User: What is the starting design, and how does it sit on its target?
Target, a DUF7344 domain-containing protein from Halovivax: MPETVVDGDGSTVWRLLGEPRRHHVLRHLDDTGETTTADLSRAITEYCDGDDEQVRLALRHVDVPKLADADVLEYDPERDRIEPTPRVETLCAVLDAVDERLE
Starting nanobody: QVQLVETGGGLVQPGGSLKLSCAASGSDFIIVAMGWYRQAPGKQRELVATMNFFGSINSEDSVKGRFTISRDNAKNTVYLQMNSLKPEDTAVYYCNALAVKTKPSDYWGQGTQVTVSS

Backbone model:
């Protein structure tokens, strides 16, 4: 089945956005662009459960792979380089719309 | 374009029940929230109930306990189960969807009439 972050049923999007840690990842990527798992974990740890090491392990083993599989980012593990794709802006727009409606 | 198709309106006696349905269709959009608004003659359109992406529900106090919003994510469909209907619930009920294609926009159905009368 073809799938896309922007398709009408949104099931892939909802799975990606079901983890609050990934909301902070998306916001950081939207603000700063290219980054590393080390810099990313330091930037978001205060908003997450656990210390910097625990957050970095979750990013490396769970969040970054899931986001990469959905073409939200590109990950080079040898250089620890994370590069956002345009889908980051789309997902941030989704998060903004959710927040606006709850107000 | 997002298209909303509403069904389930009609005439019912006080104390009765109706179930409204609204299916969203179209391509290249992400539905962030869906819900129901209503407009009685001579009044402004008002919120009845909405449900967002995370399942959080916002509903008008006057319908709490009587109306239940639910959804079927696989069909992009939202439902409004209306129980214990009163004459003051008489209105045109509009489906609403907040959806993102490139930026967020509200989409509206054509409306369905609900009339509660003996």
């Amino acid at each position: 089945m073809p799938e896309t972050v922007v398709d009408g049923d949104g099931s892939t999007v909802w799975r990606l956005l079901g983890e609050p840690r990934r909301h902070h990842v998306l916001r950081h990527l939207d603000d700063t662009g290219e980054t590393t798992t080390a810099d990313l974990s330091r930037a978001i740890t205060e908003y997450c459960d656990g210390d910097d090491e625990q957050v970095r392990l979750a990013l490396r083993h769970v969040d970054v792979p899931k986001l990469a599989d959905a073409d939200v980012l590109e990950y080079d593990p040898e250089r620890d380089r994370i590069e956002p794709t345009p889908r980051v802006e789309t997902l941030c727009a989704v998060l903004d719309a959710v927040d606006e409606r709850l107000e | 374009q997002v298209q909303l198709v509403e069904t389930g309106g009609g005439l019912v006696q006080p104390g009765g029940s109706l179930k409204l349905s609204c299916a969203a269709s179209g391509s290249d959009f992400i539905i962030v929230a869906m819900g129901w608004y209503r407009q009685a003659p001579g009044k402004q359109r008002e919120l009845v109930a909405t449900m967002n992406f995370f399942g959080s529900i916002n509903s008008e106090d006057s319908v709490k306990g009587r109306f239940t919003i639910s959804r079927d994510n696989a069909k992009n469909t939202v439902y409004l189960q209306m129980n214990s209907l009163k004459p003051e619930d008489t209105a045109v009920y509009y489906c609403n969807a907040l959806a993102v294609k490139t930026k967020p926009s509200d989409y509206w159905g054509q409306g369905t009439q609900v009339t509660v009368s003996s």

Reply: Every structure and outcome here is a computed prediction, with no laboratory measurement behind it. Numbering runs sequentially along each chain, without an antibody scheme.

The binder lies against a largely hydrophobic helical surface. In CDR1, I30 and V32 cover the target's W14, V94, A97 and V98, while F29 makes a backbone hydrogen bond with target V6. In CDR2, N52, F53 and F54 meet the target's W14, L17, V98 and L102. CDR3 lays L98, V100 and P104 along target V94, A97 and R101, and that arginine hydrogen-bonds to binder N96 and forms a salt bridge with binder D106.

User: What does the first trial, F29Y with N52T, do?

Reply: Predicted affinity is higher, making this the current lead. Y29 loses the backbone bond to target V6 and only grazes E3 and T4, and binder I30 leaves target W14. T52 keeps target L102 and adds V98, plausibly because threonine's methyl group suits these greasy residues. This trial alone cannot divide the credit.

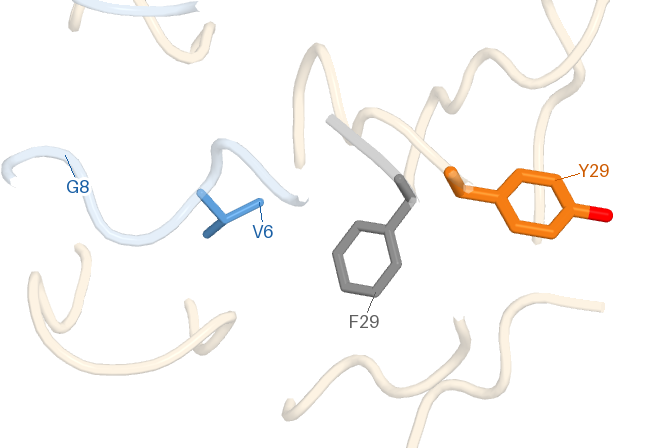
F29Y near target V6 and G8, with the old side chain gray, the new one orange and target residues blue. Throughout, dashed lines are the polar contacts of just the one model drawn; the text follows the consensus of the predictions, so the two can differ.

User: How about L98I in CDR3?

Reply: It ranks lower. Binder L98 rests against target A97 and R101, whereas the isoleucine variant has no reliable pose. Branching closer to the backbone may fit this spot poorly.

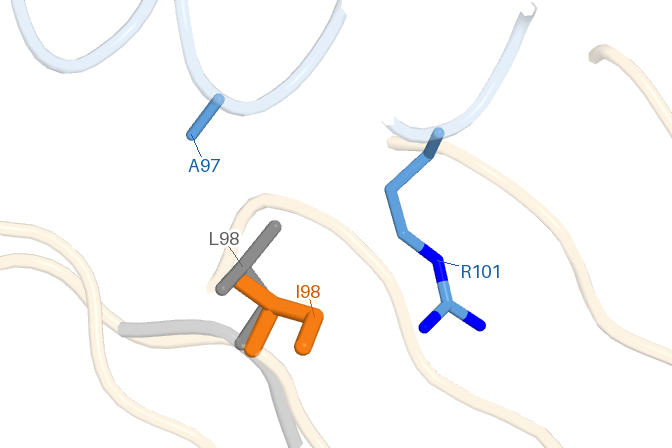
L98I beside target A97 and R101.

User: And F54L with L98Q?

Reply: The modelled interaction gets weaker, with no dependable placement. In the current lead, F54 nestles among target L17, H23, L95 and V98. Leucine might underfill that patch, and glutamine makes binder position 98 polar, so either mutation could be responsible.

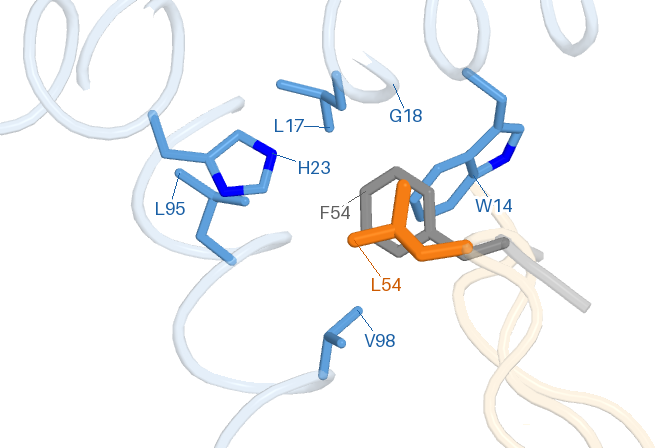
F54L among target W14, L17, G18, H23, L95 and V98.

User: What happens with N96L and L98I?

Reply: Predicted affinity is far lower, and the pose is uncertain. The drop exceeds that of L98I alone, suggesting an added cost from N96L, whose side chain cannot make asparagine's hydrogen bond to target R101.

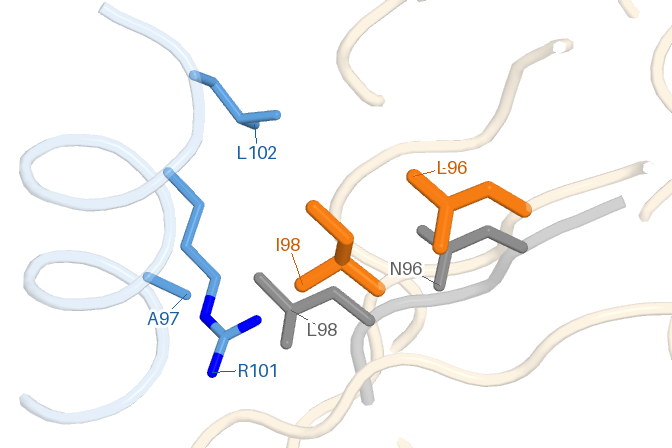
L98I and N96L near target A97, R101 and L102.

User: What about N96Y by itself?

Reply: This ranks lower. The hydrogen bond to target R101 disappears, and Y96 finds no consistent partner. The binder shifts, gaining contacts with target W14 and L102 while I30 leaves target V13 and both V32 and T52 leave target V98. The ring may be too bulky to take over asparagine's role.

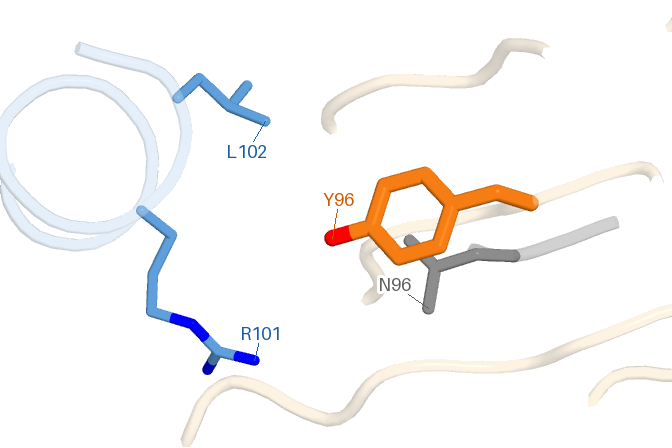
N96Y near target R101 and L102.

User: How do P104K and D106V fare?

Reply: They weaken the modelled interaction and leave no trustworthy pose. P104 normally sits on target A97, and D106 pairs with target R101. Removing an acid while adding a positive charge near that arginine is probably unfavorable, though the effects are not separated.

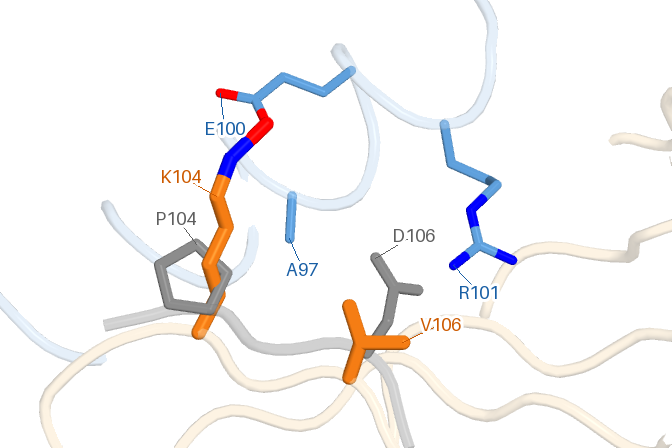
P104K and D106V near target A97, E100 and R101.

User: And Y29L with L98F?

Reply: Predicted affinity is lower, and the binder cannot be placed with confidence. Y29 only skims target E3 and T4, so I suspect the larger ring replacing L98 against target A97 and R101, but that is an inference.

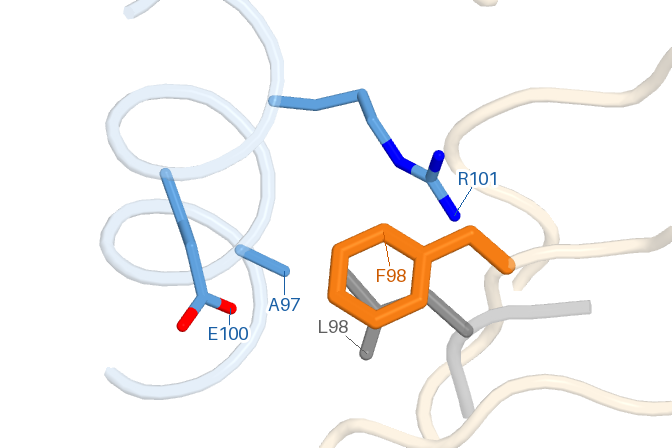
L98F beside target A97, E100 and R101.

User: What does the reversion Y29F do?

Reply: The ranking is about the same, so the current lead keeps Y29. F29 rests on target V6 instead of brushing E3 and T4. Since this variant differs from the start only by N52T, the earlier gain most likely comes from the threonine.

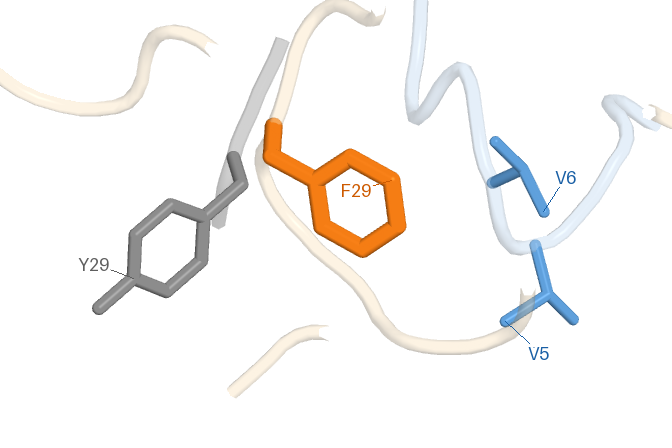
Y29F beside target V5 and V6.

User: What about F53G in CDR2?

Reply: The modelled interaction gets stronger, and this becomes the current lead. F53 contacts target V13, W14, L17, V94 and V98, while glycine hardly reaches W14. Binder F54 picks up W14 and gives up H23, and binder P104 leaves target A97. So much lost packing does not readily explain a gain; perhaps glycine lets the loop seat F54 better.

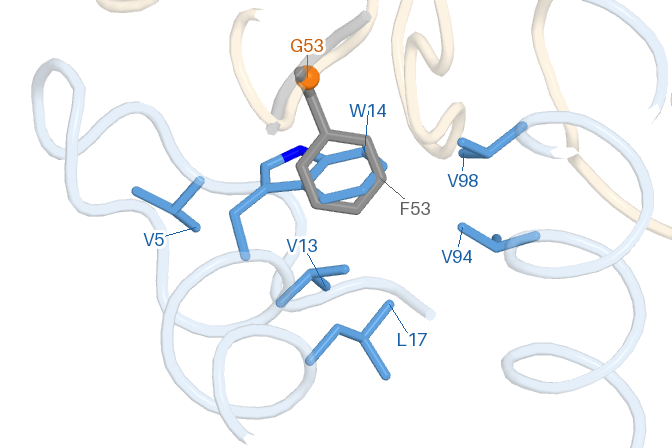
F53G near target V5, V13, W14, L17, V94 and V98.

User: How does T50F with D106S compare?

Reply: It ranks far lower. F50 lies against target R101 as T50 does, S106 replaces the salt bridge to R101 with a hydrogen bond, and binder I30 gains target V5. Weaker charge attraction or crowding around the arginine could each contribute.

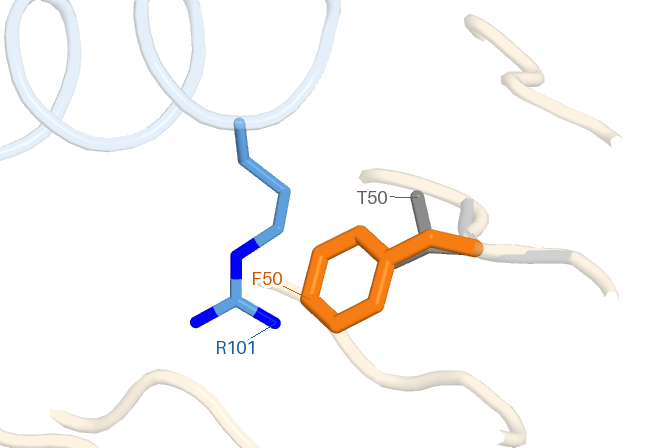
T50F beside target R101, with the old binder overlaid on the new pose.

User: And I30V with K101Y?

Reply: Predicted affinity is lower. I30 touches target T4, V13 and V94; the shorter valine touches G10 and V13. Binder K101 scarcely meets target T90, whereas Y101 lies on T4 and forms a backbone hydrogen bond with V5. The pose shifts, bringing binder T102 onto target P2. These contacts with the target's N-terminal tail apparently do not compensate for the disturbed fit.

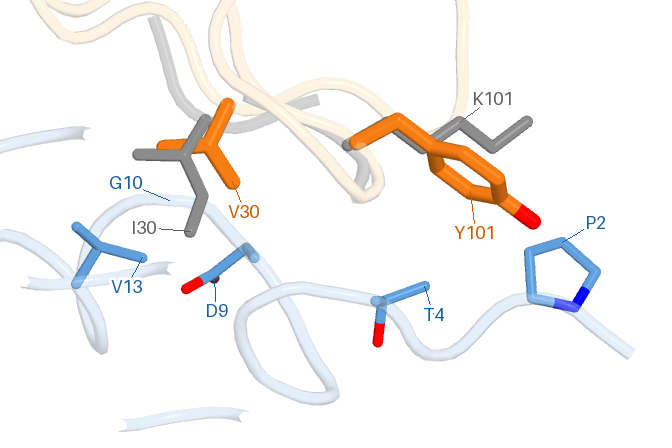
I30V and K101Y near target P2, T4, D9, G10 and V13, with the old binder overlaid on the new pose.

User: What does S56G do?

Reply: Predicted affinity is essentially unchanged, and the current lead stands. Serine touches target L102 and glycine nearly loses it, so that small contact seems to contribute little.

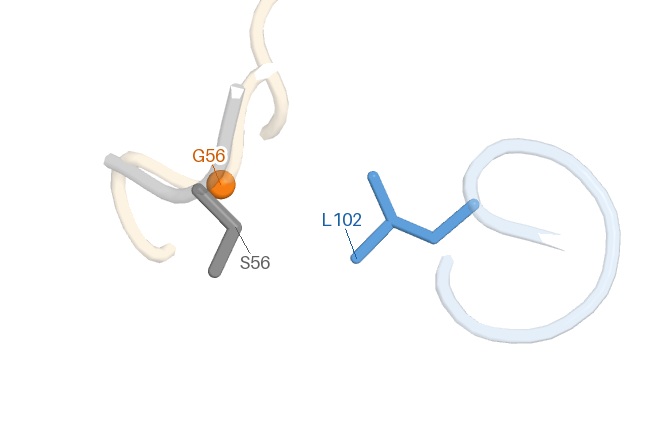
S56G beside target L102.

User: What about N96E with D106Q?

Reply: It ranks level with the current lead and is not carried forward. E96 turns the hydrogen bond with target R101 into a salt bridge, while Q106 gives up its bridge and only grazes the arginine. Binder A33 also gains contact with R101. The acid seems able to serve from either position.

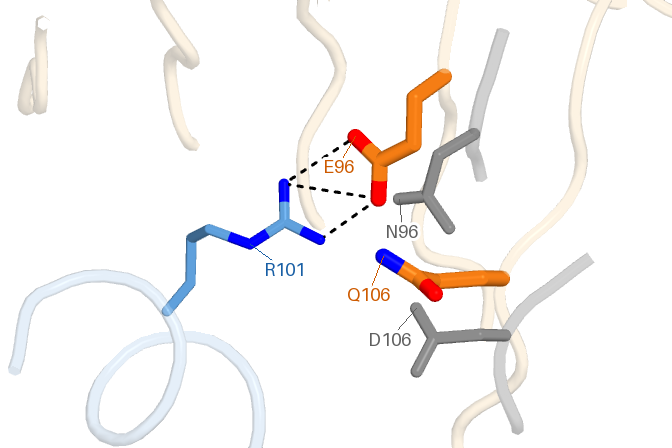
N96E and D106Q around target R101.

User: And I30F with G53Y?

Reply: The modelled interaction weakens. F30 keeps target T4 but trades V13 and V94 for W14, and Y53 brushes target P2 and R15 instead of W14. The binder shifts: N58 engages target R101 and L102, V100 reaches target W14, and V32 leaves target A97. The added bulk may displace the loops, though neither ring can be singled out.

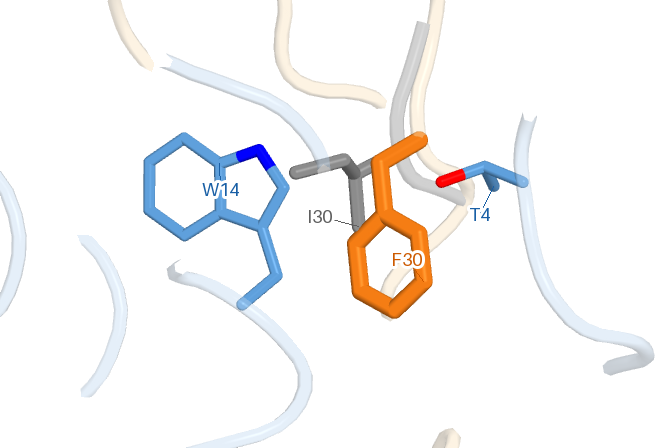
I30F near target T4 and W14, with the old binder overlaid on the new pose.

User: How do S56V and N58R do?

Reply: The pair ranks higher and becomes the current lead. V56 keeps the contact with target L102, now with a hydrophobic side chain. N58 only skims target R101 and L102, whereas R58 lies against L102 and hydrogen-bonds to the backbone of R101 and E103. Arginine's reach plausibly suits the exposed carbonyls at this helix end, but valine may share the credit.

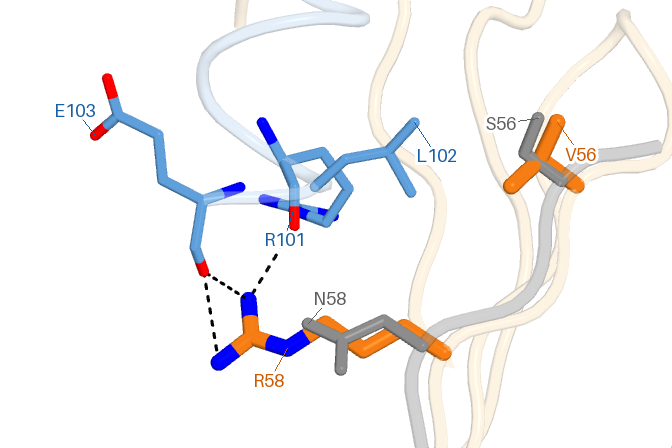
N58R and S56V near target R101, L102 and E103.

User: What about G26P with G53S?

Reply: Predicted affinity is much lower. G26 grazes target V5, while P26 has no stable contact. G53 lightly touches target D9 and W14, while S53 rests on W14 and hydrogen-bonds to it. The pose shifts, adding contacts with target G10, V98 and E103, but binder I30 loses target V94 and binder V32 loses target A97 and V98. Replacing either glycine could restrict the loop shapes that support this packing.

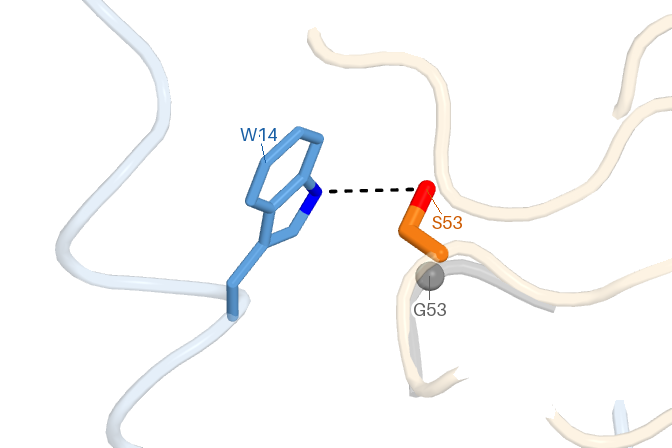
G53S beside target W14, with the old binder overlaid on the new pose.

User: Which design comes out best, and what does this target want?

Reply: The best design carries F29Y, N52T, F53G, S56V and N58R. It ranks far higher than the start, although its predicted interface is only moderately confident.
Its sequence is: QVQLVETGGGLVQPGGSLKLSCAASGSDYIIVAMGWYRQAPGKQRELVATMTGFGVIRSEDSVKGRFTISRDNAKNTVYLQMNSLKPEDTAVYYCNALAVKTKPSDYWGQGTQVTVSS

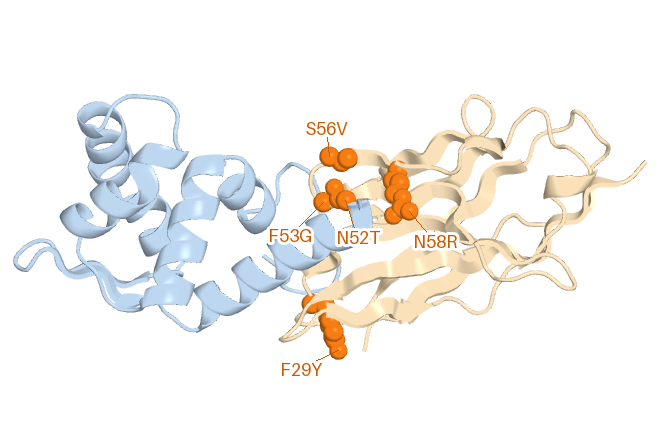
The whole final complex, with the target pale blue, the binder pale orange and side chains that differ from the start as orange spheres.

The predictions favor hydrophobic coverage of the target's helices: binder I30 on V13 and V94, V32 on V94, A97 and V98, and the aromatic F54 among W14, L17, L95 and V98. Beside that ring, glycine is preferred at binder position 53, and T52 suits target V98 and L102. Binder L98, V100 and P104 extend the cover along target V94, A97 and R101.

Target R101 is best served by a polar partner at binder position 96 and an acid at 106 or 96, with T50 alongside. At the helix end, the models favor V56 together with R58, covering target L102 and bonding to the nearby backbone. At the edge, binder D28, I31 and R71 meet the target's tail, with R71 forming a salt bridge to D9, and binder position 29 accepts either phenylalanine or tyrosine.

The predictions argue against replacing binder L98, putting leucine or tyrosine at 96, leaving target R101 without an acid, or trading helix packing for tail contacts. Extra bulk at binder positions 30 and 50 and proline at 26 also look risky, though each appears only alongside another mutation.